User: Which surface of the heavy-metal-associated domain protein from Burkholderiales does this antibody Fv cover?

Target: MNIIDLDVQGMTCGACVQRVTTALAPIDGVQDVAVDLRAGRVRVTAEANVAPSQLISALAARRYESEVVTNGAPSGQATDSPPPPAAPEGGCCCS

Starting Fv: VH: EVQLVESGGGLVQPGGSLRLSCAASGFTLSSYFIHWVRQAPGKGLEWVASISPNLGLTSYADSVKGRFTISADTSKNTAYLQMNSLRAEDTAVYYCARDAGPSEYISPKGAYFAYWGQGTLVTVSS VL: DIQMTQSPSSLSASVGDRVTITCRASQSIGSYLAWYQQKPGKAPKLLIYSASTLQSGVPSRFSGSRSGTDFTLTISSLQPEDFATYYCQQYIGTPPITFGQGTKVEIK

Model: It covers a helix running through Gly14 to Ala25, the following loop, and a strand from Gln31 to Asp36. CDR-H3 lies along the strand and reaches the helix, while CDR-L1 and CDR-L3 meet the helix and Pro26. All structures and outcomes here are computed predictions, not measurements.

Binder residues carry H: or L: for the heavy or light chain, target residues have no prefix, and numbering is sequential along each chain. Each trial starts from the best design so far, the template.

User: What does L:S28H do?

Model: L:Ser28, in CDR-L1, only grazes Pro26. Predicted binding is essentially unchanged, so the template stays. Histidine rests against Pro26 and L:Ile92 gains packing with Thr21, but these contacts apparently add little.

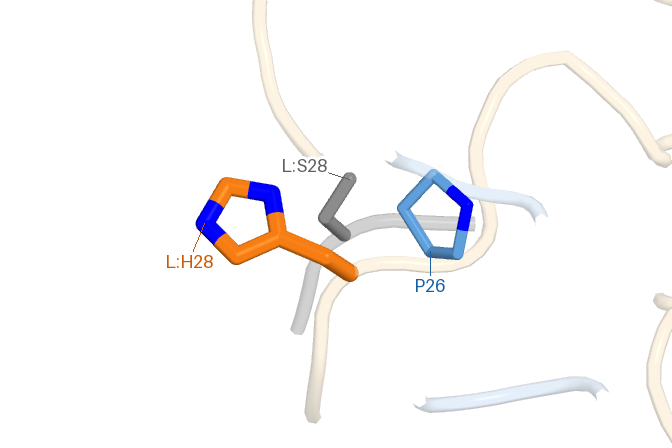
L:S28H beside Pro26, with the old side chain gray, the new one orange and target residues blue. Throughout, dashed lines are the polar contacts of just the one model drawn; the description keeps to bonds found in a majority of the models.

User: And H:L55E, in CDR-H2?

Model: H:Leu55 has no consistent contact with the target. The variant ranks worse and is dropped. It cannot be placed reliably on the target, and the contacts do not explain why.

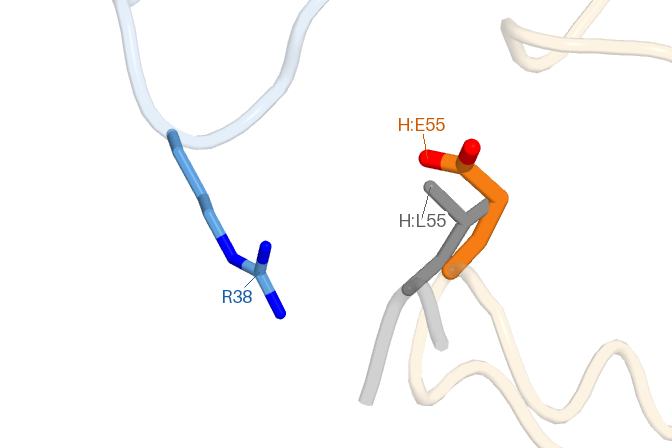
H:L55E shown with the target's Arg38.

User: What happens with L:Y32W?

Model: L:Tyr32, in CDR-L1, lies against Ala25 at the end of the helix. Predicted affinity rises, and this becomes the template. Tryptophan keeps that packing, hydrogen-bonds to the Ala25 backbone and reaches Gln31. Its larger ring probably spans helix and strand better, while its ring NH offers a donor to a backbone carbonyl.

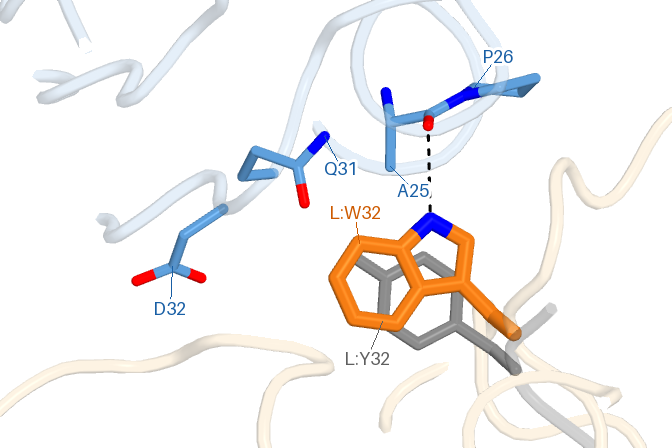
L:Y32W among Ala25, Pro26, Gln31 and Asp32.

User: How about L:I92V, in CDR-L3?

Model: L:Ile92 touches Thr22, Ala25 and Pro26. The substitution ranks better and is carried forward. Valine keeps Ala25 and Pro26, gives up Thr22, and makes a backbone hydrogen bond to Thr21 that the starting design also has. A slightly smaller branched side chain may let the loop settle more comfortably against the helix.

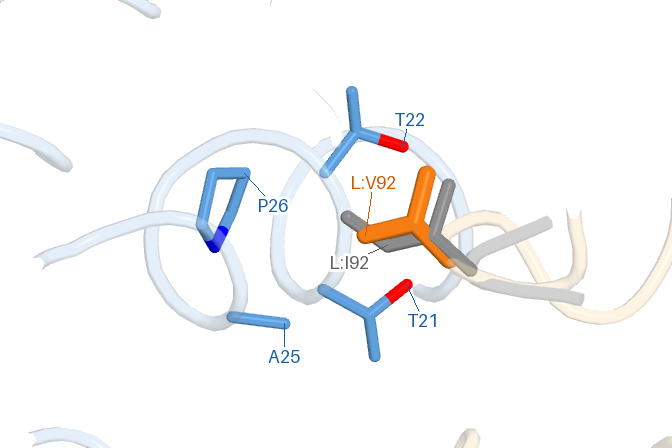
L:I92V with Thr21, Thr22, Ala25 and Pro26.

User: What does H:K109S change?

Model: H:Lys109, in CDR-H3, lies against Asp32. Predicted binding is reduced, so lysine stays. Serine does hydrogen-bond to Asp32, but that probably fails to replace a long, positively charged side chain beside an acidic one.

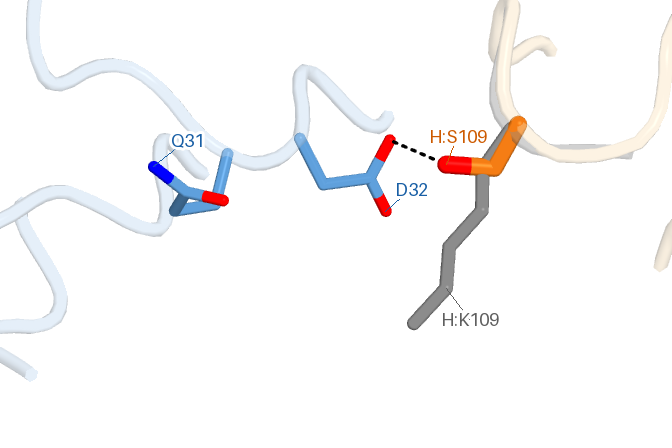
H:K109S near Gln31 and Asp32.

User: What about L:W32N?

Model: L:Trp32 contacts Ala25 and Gln31 and bonds to the Ala25 backbone. Predicted affinity falls sharply, and tryptophan is retained. The variant has no dependable placement. Asparagine can donate hydrogen bonds too, but likely lacks the necessary reach and broad packing face.

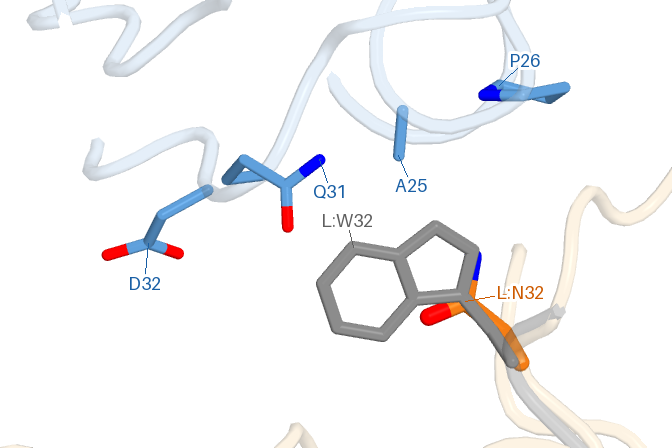
L:W32N overlaid on the earlier pose, with Ala25, Pro26, Gln31 and Asp32.

User: And L:G30A, in the same loop?

Model: L:Gly30 makes only glancing contact with Pro26. Alanine ranks worse and is not kept. Its methyl group does pack against Pro26, so the cost may lie in tight space or a backbone shape that favors glycine.

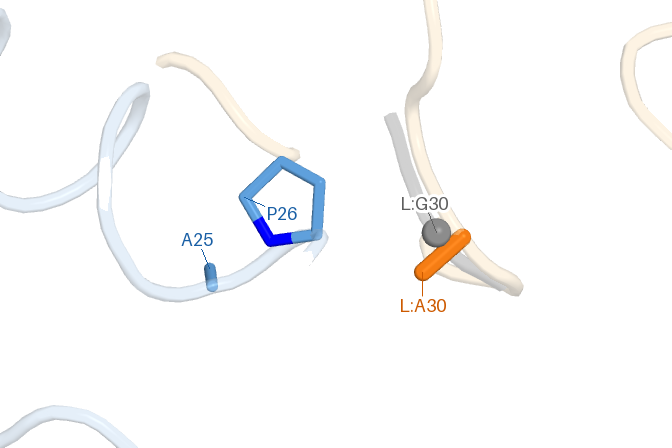
L:G30A next to Ala25 and Pro26.

User: What comes of combining H:S31D, H:L57F, H:K109N and L:V92F?

Model: H:Ser31 in CDR-H1 has no lasting contact, and H:Leu57 in CDR-H2 brushes Gly14 and Leu37. H:Lys109 meets Asp32, while L:Val92 engages Thr21, Ala25 and Pro26. The combination ranks far worse and is discarded, with no reliable pose. Crowding at L:92 and losing the lysine's charge are plausible causes, though neither is isolated here.

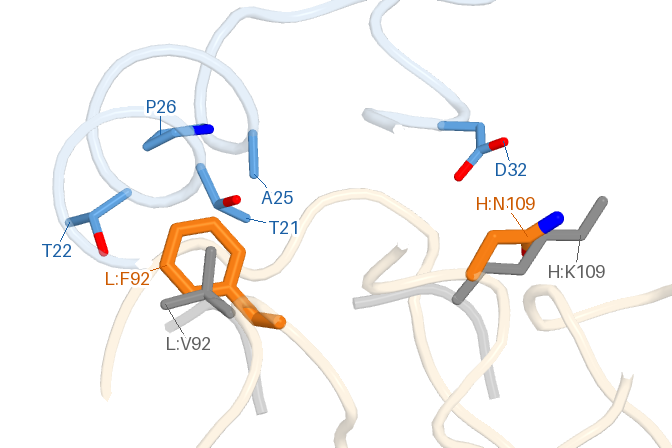
L:V92F and H:K109N with Thr21, Thr22, Ala25, Pro26 and Asp32.

User: How do H:S107R, H:P108V, L:V92I and L:P95S fare together?

Model: In CDR-H3, H:Ser107 hydrogen-bonds to Asp32 and the Val33 backbone, and H:Pro108 rests on Thr21. L:Val92 meets Thr21, Ala25 and Pro26, and L:Pro95 skims Gln18. Predicted binding is greatly reduced, so the template stands. No clear arrangement emerges. Arginine may not fit the serine's space, and removing prolines may loosen both loops, but the effects cannot be separated.

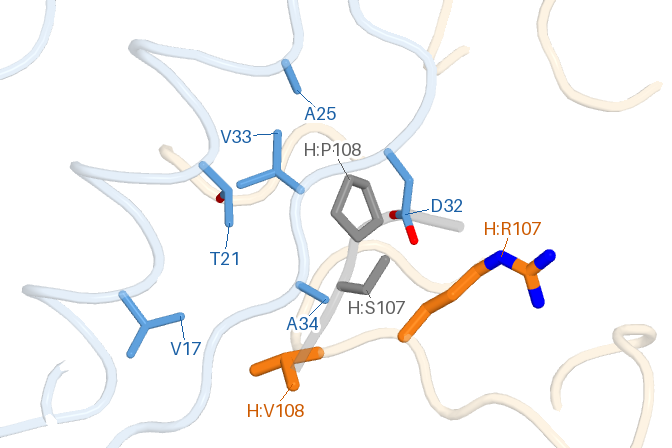
H:P108V and H:S107R overlaid on the earlier pose, with Val17, Thr21, Asp32 and Val33.

User: And H:S107F with L:G30M, L:W32Y and L:G93H?

Model: H:Ser107 bonds to Asp32 and Val33, and L:Trp32 covers Ala25 and Gln31. L:Gly30 lightly touches Pro26, as L:Gly93 does Gln18, Thr21 and Thr22. This set ranks far worse and is rejected. Its placement is uncertain. Three small residues become bulky while the tryptophan reverts, and any of these could contribute.

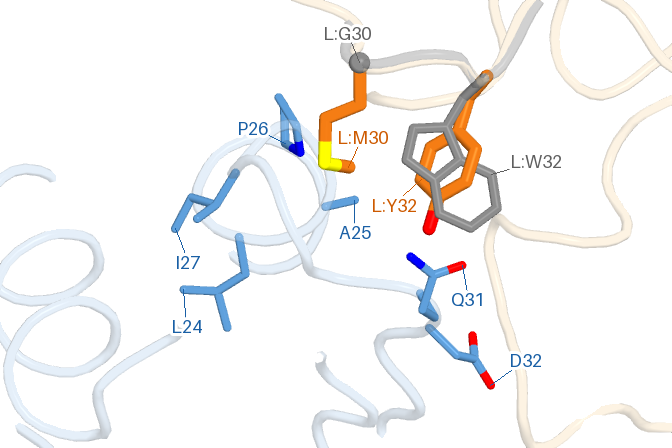
L:W32Y and L:G30M overlaid on the earlier pose, with Ala25, Pro26, Gln31 and Asp32.

User: What does L:G93S do alone?

Model: L:Gly93, in CDR-L3, sits just within reach of Gln18, Thr21 and Thr22. The ranking is about the same, and the template keeps glycine. Serine packs against Gln18, which suggests there is room for a small side chain, though little benefit from this one.

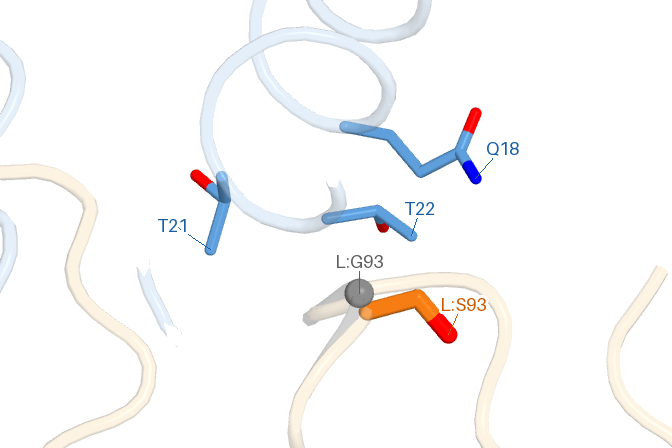
L:G93S facing Gln18, Thr21 and Thr22.

User: What about H:K109N, L:I29W, L:V92N and L:P96H?

Model: H:Lys109 contacts Asp32, L:Ile29 grazes Pro26, L:Val92 meets Thr21, Ala25 and Pro26, and L:Pro96 leans on Gln18. Predicted affinity falls steeply, and none is adopted. Without a trustworthy pose, the cause stays open. A polar residue at L:92 may suit Ala25 and Pro26 poorly, or the other substitutions may distort their loops.

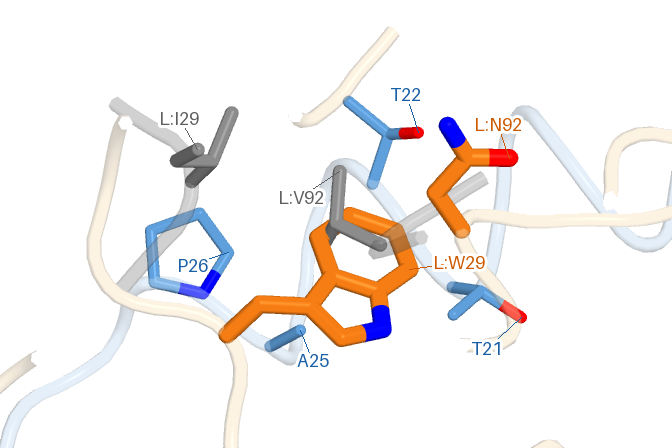
L:V92N and L:I29W with Thr21, Thr22, Ala25 and Pro26.

User: And H:S107I, L:S28W, L:G93L and L:P96Y?

Model: H:Ser107 bonds to Asp32 and Val33, and L:Pro96 touches Gln18. L:Ser28 has faint contact with Pro26, and L:Gly93 with the helix. The variant ranks far worse, leaving the template in place. It finds no convincing position. Isoleucine cannot make serine's side-chain hydrogen bonds, but three other enlarged residues could share the blame.

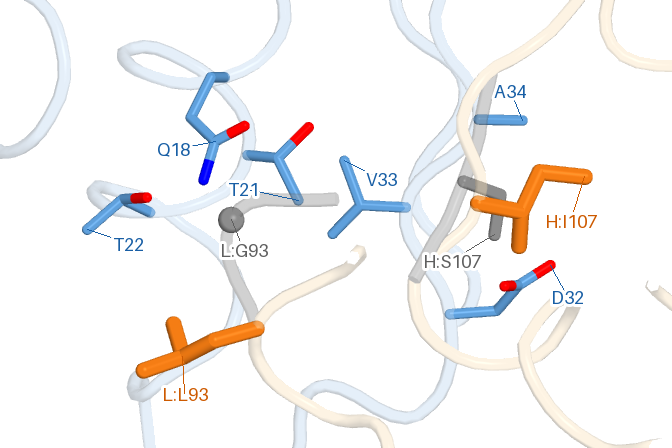
H:S107I and L:G93L with Gln18, Thr21, Thr22, Asp32, Val33 and Ala34.

User: What is the effect of H:I106P?

Model: H:Ile106 packs against Val17 and forms a backbone-to-backbone hydrogen bond with Val35. Predicted binding is severely reduced, so isoleucine remains. The variant cannot be positioned with confidence. Proline has no backbone NH and restricts the chain's shape, which likely disrupts pairing with the target strand.

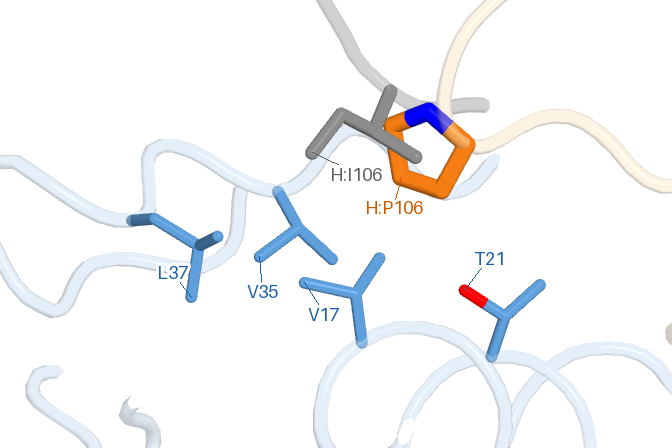
H:I106P among Val17, Thr21, Val35 and Leu37.

User: How about H:G110T, L:G93D, L:P95L and L:P96S?

Model: H:Gly110, in CDR-H3, has no persistent contact. L:Gly93 skims Gln18, Thr21 and Thr22, L:Pro95 brushes Gln18, and L:Pro96 packs against it. Predicted binding is improved, and all four enter the template.

L:Asp93 hydrogen-bonds to Gln18 and packs against it and Thr22, while L:Leu95 covers Gly14 and Gln18. L:Ser96 hardly reaches Gln18, and H:Thr110 makes no regular contact. Elsewhere, H:Ser107 gains packing with Ala34 but loses its Val33 bond. Fuller coverage of the helix probably helps, although no single substitution can take the credit.

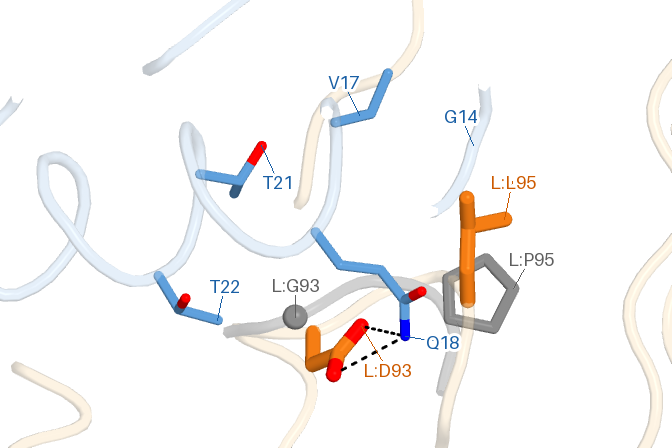
L:G93D and L:P95L with Gly14, Val17, Gln18, Thr21 and Thr22.

User: What does H:S107V do?

Model: H:Ser107 now bonds to Asp32 and rests against Ala34. Valine ranks far worse and is set aside, with no well-defined pose. It removes the hydroxyl and adds a branch, so a lost hydrogen bond, crowding or both are likely. That also fits the combinations carrying arginine, phenylalanine or isoleucine here.

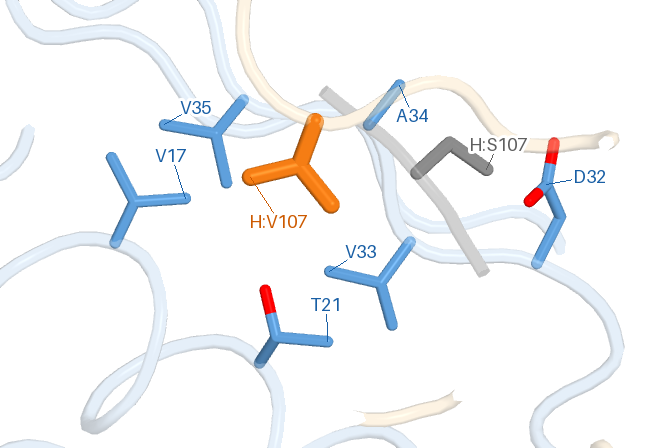
H:S107V with Asp32, Val33, Ala34 and Val35.

User: And H:P53S?

Model: H:Pro53, in CDR-H2, makes no sustained contact with the target. Predicted binding is effectively unchanged, and proline stays. Serine makes none either, which probably explains the indifference.

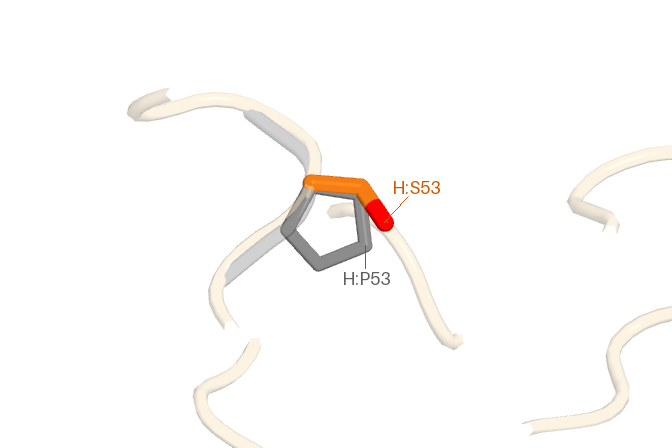
H:P53S with the old binder overlaid on the new pose and no target residue close enough to draw.

User: What happens with L:L95E?

Model: L:Leu95 lies over Gly14 and Gln18. Predicted affinity falls, so leucine is kept. Glutamate touches the same two residues, and H:Ser107 regains its Val33 bond, so lost contacts are not the explanation. The likely cost is drawing a charge partly out of water without a compensating partner.

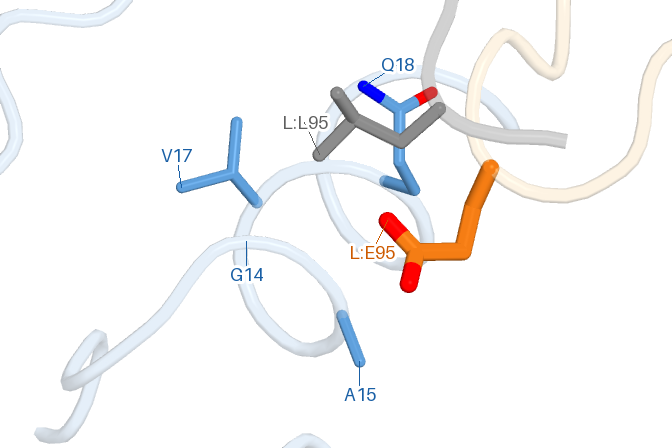
L:L95E beside Gly14, Ala15, Val17 and Gln18.

User: Which design ranks best overall?

Model: It carries L:Y32W, L:I92V, L:G93D, L:P95L, L:P96S and H:G110T, and ranks far better than the start, with a confidently predicted interface.

Final Fv: VH: EVQLVESGGGLVQPGGSLRLSCAASGFTLSSYFIHWVRQAPGKGLEWVASISPNLGLTSYADSVKGRFTISADTSKNTAYLQMNSLRAEDTAVYYCARDAGPSEYISPKTAYFAYWGQGTLVTVSS VL: DIQMTQSPSSLSASVGDRVTITCRASQSIGSWLAWYQQKPGKAPKLLIYSASTLQSGVPSRFSGSRSGTDFTLTISSLQPEDFATYYCQQYVDTLSITFGQGTKVEIK

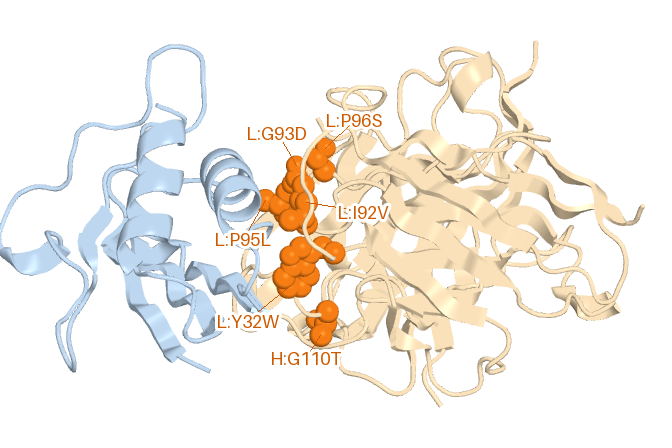
The whole final complex, with the target pale blue, the binder pale orange and side chains that differ from the start as orange spheres.

User: So what does this target want from a binder?

Model: Along the strand, the predictions favor keeping the CDR-H3 contacts. H:Ile106 supplies hydrophobic packing with Val17 and a backbone able to pair with Val35. Asp32 is best served by a small hydroxyl side chain at H:107 and a long, positive lysine at H:109. H:Tyr105 covers Ala34 through Asp36 and H:Pro108 meets Thr21, though neither is tested alone.

Around the helix's end, they favor tryptophan at L:32, bonding to the Ala25 backbone and reaching Gln31 and Asp32, with compact valine at L:92 against Pro26 and glycine at L:30. The framework's L:Arg66 adds a modelled salt bridge to Asp28, whose contribution is untested. Around Gln18, they favor hydrogen-bonding aspartate at L:93 and nonpolar leucine at L:95, although these arrive within a group of substitutions.

The predictions disfavor proline at H:106, branched or bulky replacements at H:107, a short polar residue at L:32 or H:109, and glutamate at L:95 or H:55. An added contact alone does not ensure a better rank: the side chain's size and chemistry also have to suit its surroundings.